# Recognizing a mixed surface on a fibronectin type-III domain-containing protein

How does a small protein cover exposed aromatic rings while accommodating the charged side chains around them? Burying nonpolar surface is generally favorable, but stripping water from a charge is costly unless a partner replaces it. The target, a fibronectin type-III domain-containing protein from a Gemmatimonadaceae bacterium, poses this problem to a 93-residue minibinder across a patch of strands and loops.

Target sequence: MRPLVALALMIFAAPSLNGQQPPAHASQLRAVVPVNAVRNPPYLRANEILGRRMPGAQPRVRFEWEHVPGATSYVLTGQWTNNQSWAVRSFEYRVTNRNATSWRANRVTFDVMLAHGSHSWKLVAIFGPGDAGDFQNPAQVSFDIRDR

Starting binder: MSKDEFELKFFEEKGKPPKKEIDIKGKGKSLKVTVEPDPKKLKKLNKLEKEDRKQKIQQLANRVMFVFDDYLIGKITEEEFKEYVKELVKEEL

This is the structural model for those sequences.
């Protein structure tokens, strides 16, 4: 079990209103989360990179998103459902400038080989220990990969 | 959170060309597949930092598990599955 105390470090005062105020009962806890501070990429795209299509092949999927200034890494998580067996598997990747397919000031890409089936993927930016974008508002994308 | 797991167990026999064994477990099945990774790619893999190496191995494991599900439902045979795993290792290692 990991200690979760550091996760409350990102305190952003909610100075202005737009109808979102911290609930009074939440003030008895350590965390204050400004509801309008998402800090995740505004989109997550997934594109199949063309290649030889054979039954059972695992196409290369290029995930692509806008780089968030100050992010040092990203957590890319996915769920895959095999539409024939109904198997469900989850995946988690940490994307850094060392292992990204490309990492540019305004754009990051990360390629993954994926199987046919239903996919749902989410992305959260990481700024440091206990310092991340809003995990309740990840960038996300869903798509199907056909078996042909 | 998967109860099925994929374990890459690499071992070398002294004095022989490098061969590796992949142990694949899930849903009450257990298979072992002997593979011959590219020695140059293995060197590159071993030079990676620990976390990067783990993630690269996990990527291969995920690819194997995609195909393992097809074997479990009978869409492909055990022989077809093992051949696919060998091809995946050639591509990645």
């Amino acid at each position: 079990m990991r200690p979760l105390v550091a996760l409350a470090l990102m305190i952003f005062a909610a100075p202005s209103l737009n109808g979102q105020q911290p609930p009074a009962h939440a003030s008895q806890l350590r965390a204050v989360v400004p509801v309008n501070a998402v800090r995740n990429p505004p989109y997550l795209r997934a594109n199949e990179i063309l290649g030889r299509r054979m039954p059972g092949a695992q196409p290369r999927v290029r995930f692509e998103w806008e780089h968030v200034p100050g992010a040092t890494s990203y957590v890319l998580t996915g769920q895959w459902t095999n539409n024939q067996s109904w198997a469900v598997r989850s995946f988690e990747y940490r994307v850094t400038n060392r292992n990204a397919t490309s990492w540019r000031a305004n754009r990051v890409t990360f390629d993954v080989m994926l199987a046919h089936g239903s996919h749902s993927w989410k992305l959260v930016a990481i700024f440091g220990p206990g310092d991340a974008g809003d995990f309740q508002n990840p960038a996300q994308v869903s798509f199907d990969i056909r078996d042909r | 959170m998967s109860k099925d797991e994929f374990e890459l167990k690499f071992f070398e026999e002294k004095g022989k060309p490098p061969k590796k064994e992949i142990d694949i477990k899930g849903k009450g099945k257990s298979l072992k597949v002997t593979v011959e990774p590219d020695p140059k790619k293995l060197k590159k893999l071993n030079k990676l930092e620990k976390e990067d190496r783990k993630q690269k191995i996990q990527q291969l494991a995920n690819r194997v598990m995609f195909v393992f599900d097809d074997y479990l439902i009978g869409k492909i045979t055990e022989e077809e599955f093992k051949e696919y795993v060998k091809e995946l290792v050639k591509e990645e290692l």

Every structure and binding outcome here is computed, not measured. The binder initially lays its second helix across the site. Each mutant is made from, and compared with, the best design so far, called the incumbent.

## Arg63→Tyr

The Arg63→Tyr change is predicted to spare affinity for the target. In the binder's second helix, arginine hydrogen-bonds to target Gln58 and rests against Met113. Tyrosine, in a shifted pose, leaves Gln58, meets target Val112 and Met113, and hydrogen-bonds to the latter's backbone. The exchange appears even, and the starting design remains the incumbent.

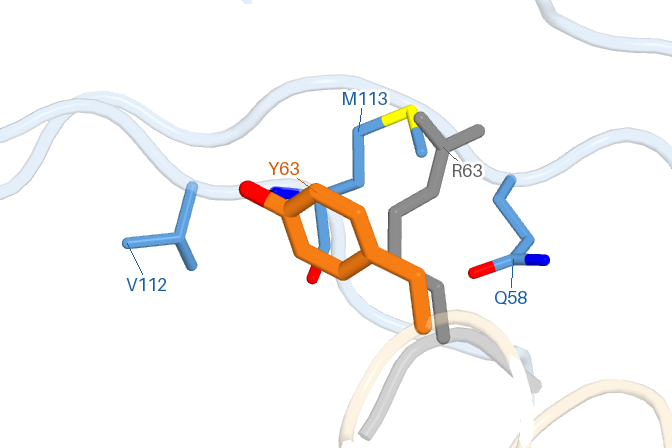
Arg63→Tyr, with the old side chain gray, the new one orange, and target Gln58, Val112 and Met113 blue. Each close-up shows one of several predicted models, with close polar atoms joined by dashes; the text counts only contacts that most of the models share.

## Gln55→Met

The Gln55→Met mutant binds worse in the prediction. Glutamine, in the same helix, lies against target Tyr93 and Arg94 and hydrogen-bonds to the Arg94 backbone. Methionine touches target Tyr93, Asn99 and Phe110 but lacks the amide, whose bond probably matters more than the added packing. The change is dropped.

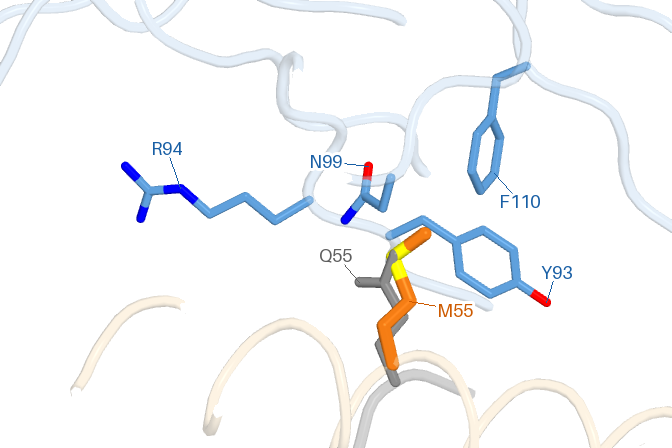
Gln55→Met beside target Tyr93, Arg94, Asn99 and Phe110.

## Asp69→Trp/Lys75→Glu

The Asp69→Trp/Lys75→Glu mutant looks, by computation, like a far worse binder than the incumbent. Binder Asp69 forms a salt bridge with target Arg89, and Lys75, in the following loop, forms one with target Asp147. Neither replacement can preserve its pairing, a plausible cause, although the mutant cannot be placed reliably and the effects are inseparable. Both are discarded.

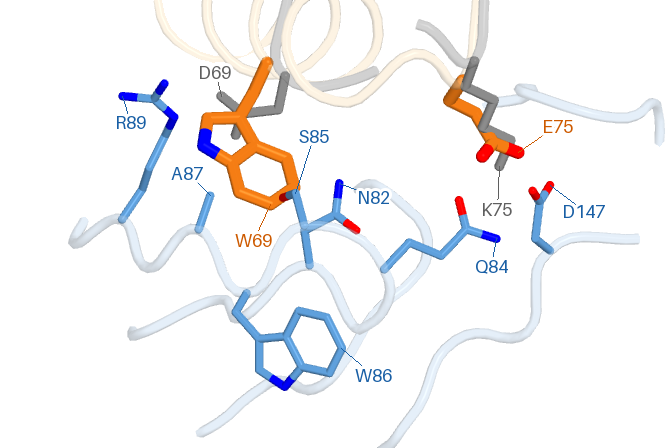
Asp69→Trp/Lys75→Glu laid onto the incumbent's pose, near target Ser85, Arg89 and Asp147.

## Arg63→Tyr/Phe66→Leu

Applied to the incumbent, Arg63→Tyr/Phe66→Leu is predicted to be binding-neutral. Binder Phe66 sits among target Gln58, Trp80, Phe91, Leu114 and Ala115. Leucine keeps the nonpolar partners and trades Gln58 for Arg89, while binder Tyr63 meets target Met113 and Leu114. An aromatic ring thus seems dispensable at position 66, but the incumbent stands.

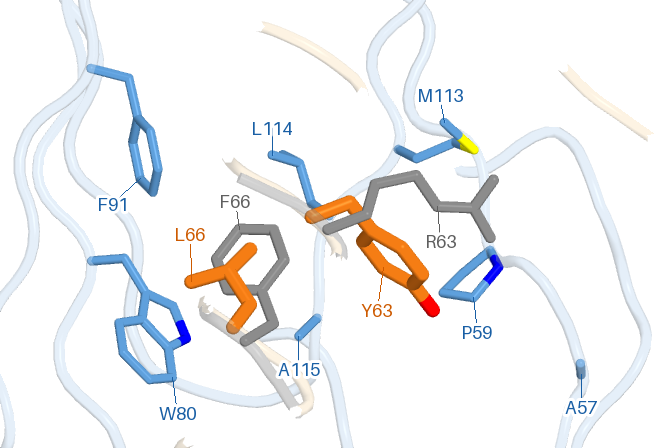
Arg63→Tyr/Phe66→Leu among target Trp80, Phe91, Met113, Leu114 and Ala115.

## Ile73→Asp

In the Ile73→Asp mutant, the binder's modelled hold on the target is essentially unchanged. Isoleucine, late in the second helix, leans on target Ser85; aspartate instead hydrogen-bonds to target Asn82 and, through backbone, Gln84. This polar edge apparently accepts either chemistry, and isoleucine stays.

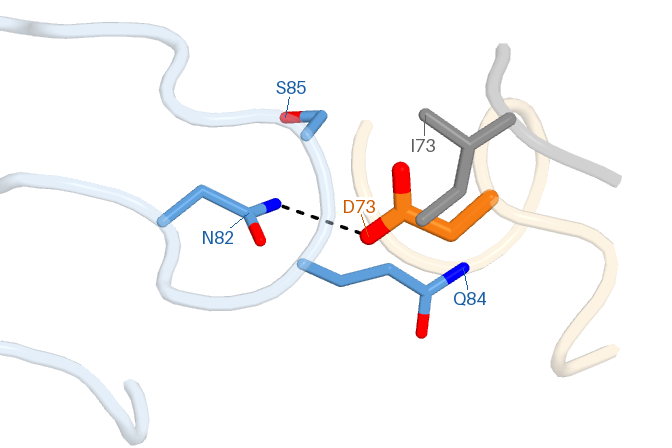
Ile73→Asp near target Asn82, Gln84 and Ser85.

## Asp52→Thr/Arg63→Asn/Phe66→Ile

The binder carrying Asp52→Thr/Arg63→Asn/Phe66→Ile greatly underperforms the incumbent in predicted binding. The changes remove the charge that pairs with target Arg98, shorten the side chain reaching target Gln58, and put a β-branched residue beside target Trp80 and Phe91. Any could contribute, and no dependable pose emerges. None is kept.

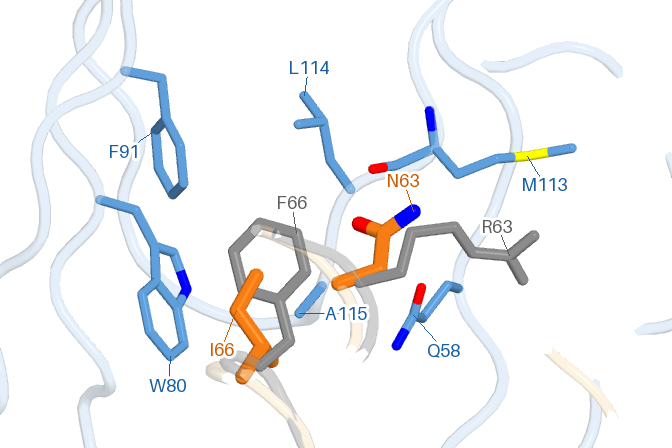
Arg63→Asn/Phe66→Ile laid onto the incumbent's pose, near target Gln58, Trp80, Phe91 and Met113.

## Glu5→Lys/Arg63→Tyr/Met65→Leu

The Glu5→Lys/Arg63→Tyr/Met65→Leu combination boosts predicted affinity and becomes the incumbent. Position 5, in the binder's first strand, makes no lasting contact either way. Tyr63 again engages target Val112 and Met113, while Leu65 only grazes target Arg89, against which methionine rested. As the pose shifts, the binder's third helix gains contacts: Tyr84 with target Pro55, and Leu88 with target Met54 and Met113. Since Arg63→Tyr alone makes little difference, the gain seems to need at least one companion change.

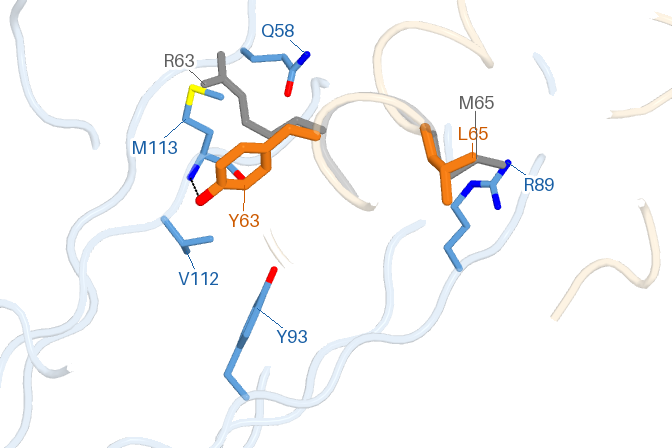
Arg63→Tyr/Met65→Leu with target Gln58, Arg89, Val112 and Met113.

## Glu36→Pro/Phe66→Tyr/Glu92→Tyr

The Glu36→Pro/Phe66→Tyr/Glu92→Tyr mutant is expected to bind worse. Binder position 36 lies in a loop without steady target contact, and Tyr66 keeps phenylalanine's partners. In the incumbent's third helix, Glu92 pairs with target Arg60 and touches Met113; its replacement does neither. That loss is a plausible cause, though not isolated here, and the set is dropped.

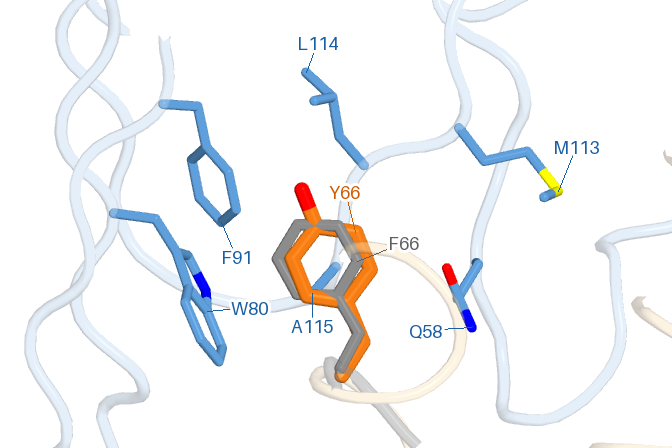
Phe66→Tyr among target Gln58, Trp80, Phe91, Leu114 and Ala115.

## Asp69→Phe

Computationally, the Asp69→Phe mutant looks like a worse binder than the incumbent. The ring lies against target Trp80, Ala87 and Arg89 but cannot reproduce aspartate's salt bridge to Arg89. The pose shifts, gaining contacts near the target's N-terminus and losing some made by binder Ile73, Tyr84 and Leu88. Charge seems more useful than bulk here, consistent with the earlier tryptophan mutant, and aspartate stays.

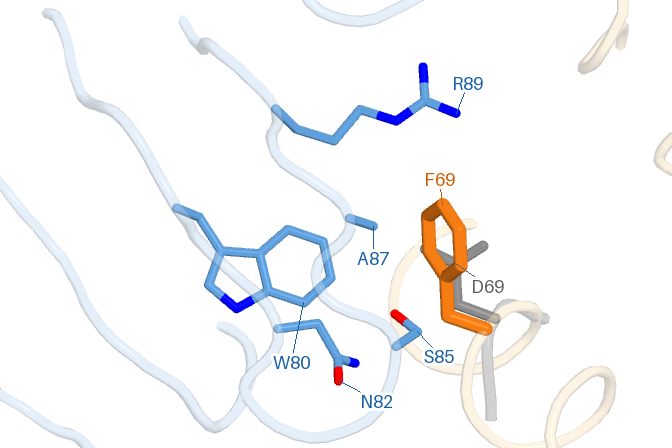
Asp69→Phe near target Trp80, Ala87 and Arg89, with the old binder laid onto the new pose.

## Gln55→Asn/Glu92→Gly

Applied to the incumbent, Gln55→Asn/Glu92→Gly strongly disfavors predicted binding. Asparagine keeps an amide but may be too short to reach the backbone of target Arg94. Glycine removes the partner of target Arg60 and may loosen the helix end. Without a trustworthy pose, these remain conjectures. Neither change is retained.

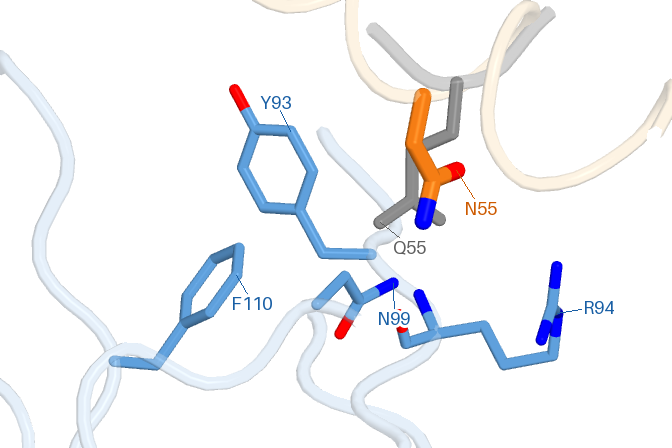
Gln55→Asn laid onto the incumbent's pose, near target Tyr93, Arg94, Asn99 and Phe110.

## Glu92→Tyr

In the Glu92→Tyr mutant, the binder's computed hold is far weaker. Tyrosine still touches target Met113 but forfeits the salt bridge to Arg60. In the shifted pose, binder Asp69 also abandons target Arg89 for hydrogen bonds to Asn82 and Ser85. The lost charge pairs probably account for the decline, and glutamate stays. The contacts do not explain why this change fares worse alone than with Glu36→Pro/Phe66→Tyr.

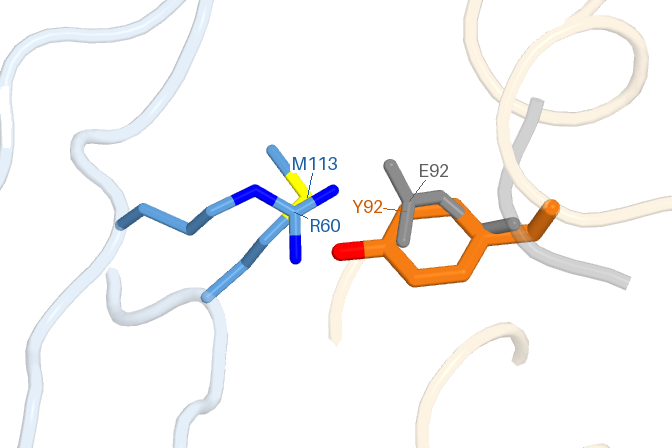
Binder Glu92→Tyr beside target Arg60 and Met113.

## Phe66→Met

The binder carrying Phe66→Met outperforms the incumbent in predicted binding and replaces it. Methionine gives up target Gln58 but keeps Trp80, Phe91, Leu114 and Ala115. Its flexible, unbranched chain may fit this nonpolar cluster better than a ring or leucine does. The pose also adjusts: binder Asp4 gains a salt bridge to target Arg89 and Asp52 a hydrogen bond to target Asn99, while Tyr63 loses its bond to target Met113.

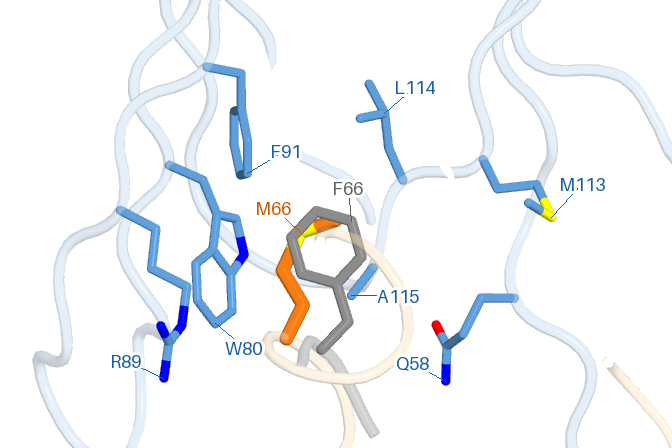
Phe66→Met among target Trp80, Phe91, Leu114 and Ala115.

## Gln58→Lys

The Gln58→Lys change leaves predicted affinity about where it was. The binder's Gln58, in the second helix, has no steady partner; lysine hydrogen-bonds to the backbone of target Glu92. Meanwhile binder Asp52 loses its bond to target Asn99, perhaps cancelling the benefit. The incumbent stands.

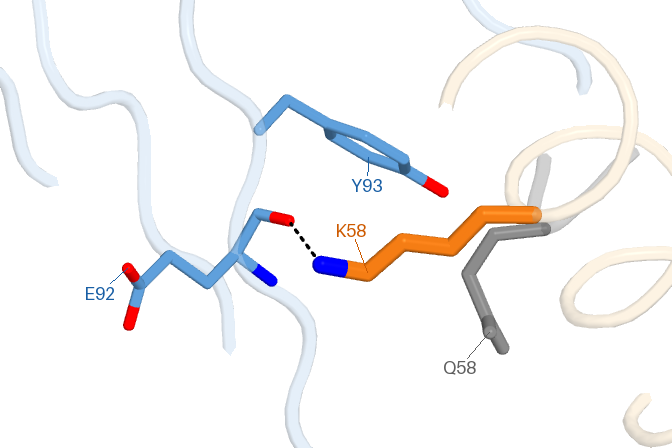
Binder Gln58→Lys near target Glu92 and Tyr93.

## Lys20→Tyr/Gln58→Lys

The Lys20→Tyr/Gln58→Lys mutant is predicted to bind better and becomes the incumbent. Binder Lys58 again bonds to the backbone of target Glu92 and now lies against Tyr93, while binder Asp52 settles against target Arg98. Because Gln58→Lys alone is neutral, Tyr20 is implicated, by itself or in combination. Yet neither residue at position 20, in the binder's second strand, steadily touches the target, so any effect is presumably indirect.

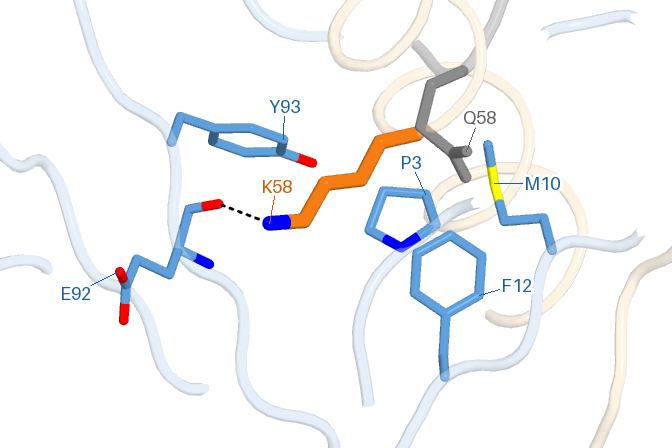
Binder Gln58→Lys with target Met10, Phe12, Glu92 and Tyr93.

## Glu87→Gln

The Glu87→Gln mutant looks neither better nor worse than the incumbent in the prediction. Glutamate, in the binder's third helix, only brushes target Pro55; glutamine brushes Met54 as well, and binder Lys58 loses contact with target Tyr93. Charge seems unimportant at this fringe, and the change is not adopted.

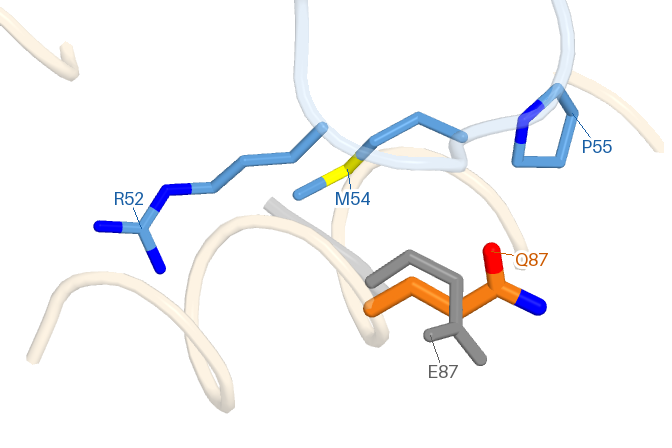
Glu87→Gln near target Arg52, Met54 and Pro55.

## What the predictions favor

The best design overall carries Glu5→Lys/Lys20→Tyr/Gln58→Lys/Arg63→Tyr/Met65→Leu/Phe66→Met. It is predicted to bind far better than the start, through a confidently modelled interface.

Final binder: MSKDKFELKFFEEKGKPPKYEIDIKGKGKSLKVTVEPDPKKLKKLNKLEKEDRKQKIKQLANYVLMVFDDYLIGKITEEEFKEYVKELVKEEL

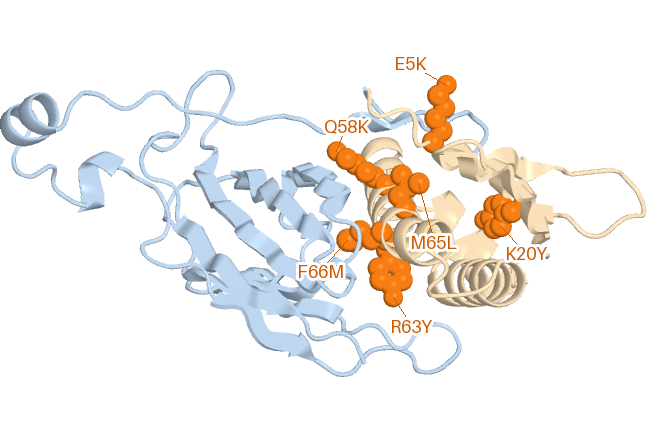
The final complex, with the target pale blue, the binder pale orange, and side chains that differ from the start as orange spheres.

The predictions favor a nonpolar center surrounded by matched polar groups. At binder position 66, methionine best suits target Trp80, Phe91, Leu114 and Ala115, with Tyr63 and Leu88 covering target Met113 nearby. Gln55 supplies an amide to the backbone of target Arg94, and Lys58 reaches that of target Glu92, although it brings no gain alone.

Acidic side chains should face the target's arginines, most clearly binder Asp69 at Arg89 and Glu92 at Arg60. Binder Asp52 with target Arg98, and binder Lys75 with target Asp147, are also worth preserving, though tested only in combination. Binder positions 73 and 87 tolerate the substitutions tried. The changes to avoid are those that trade a salt bridge, or the hydrogen bond of Gln55, for more nonpolar surface.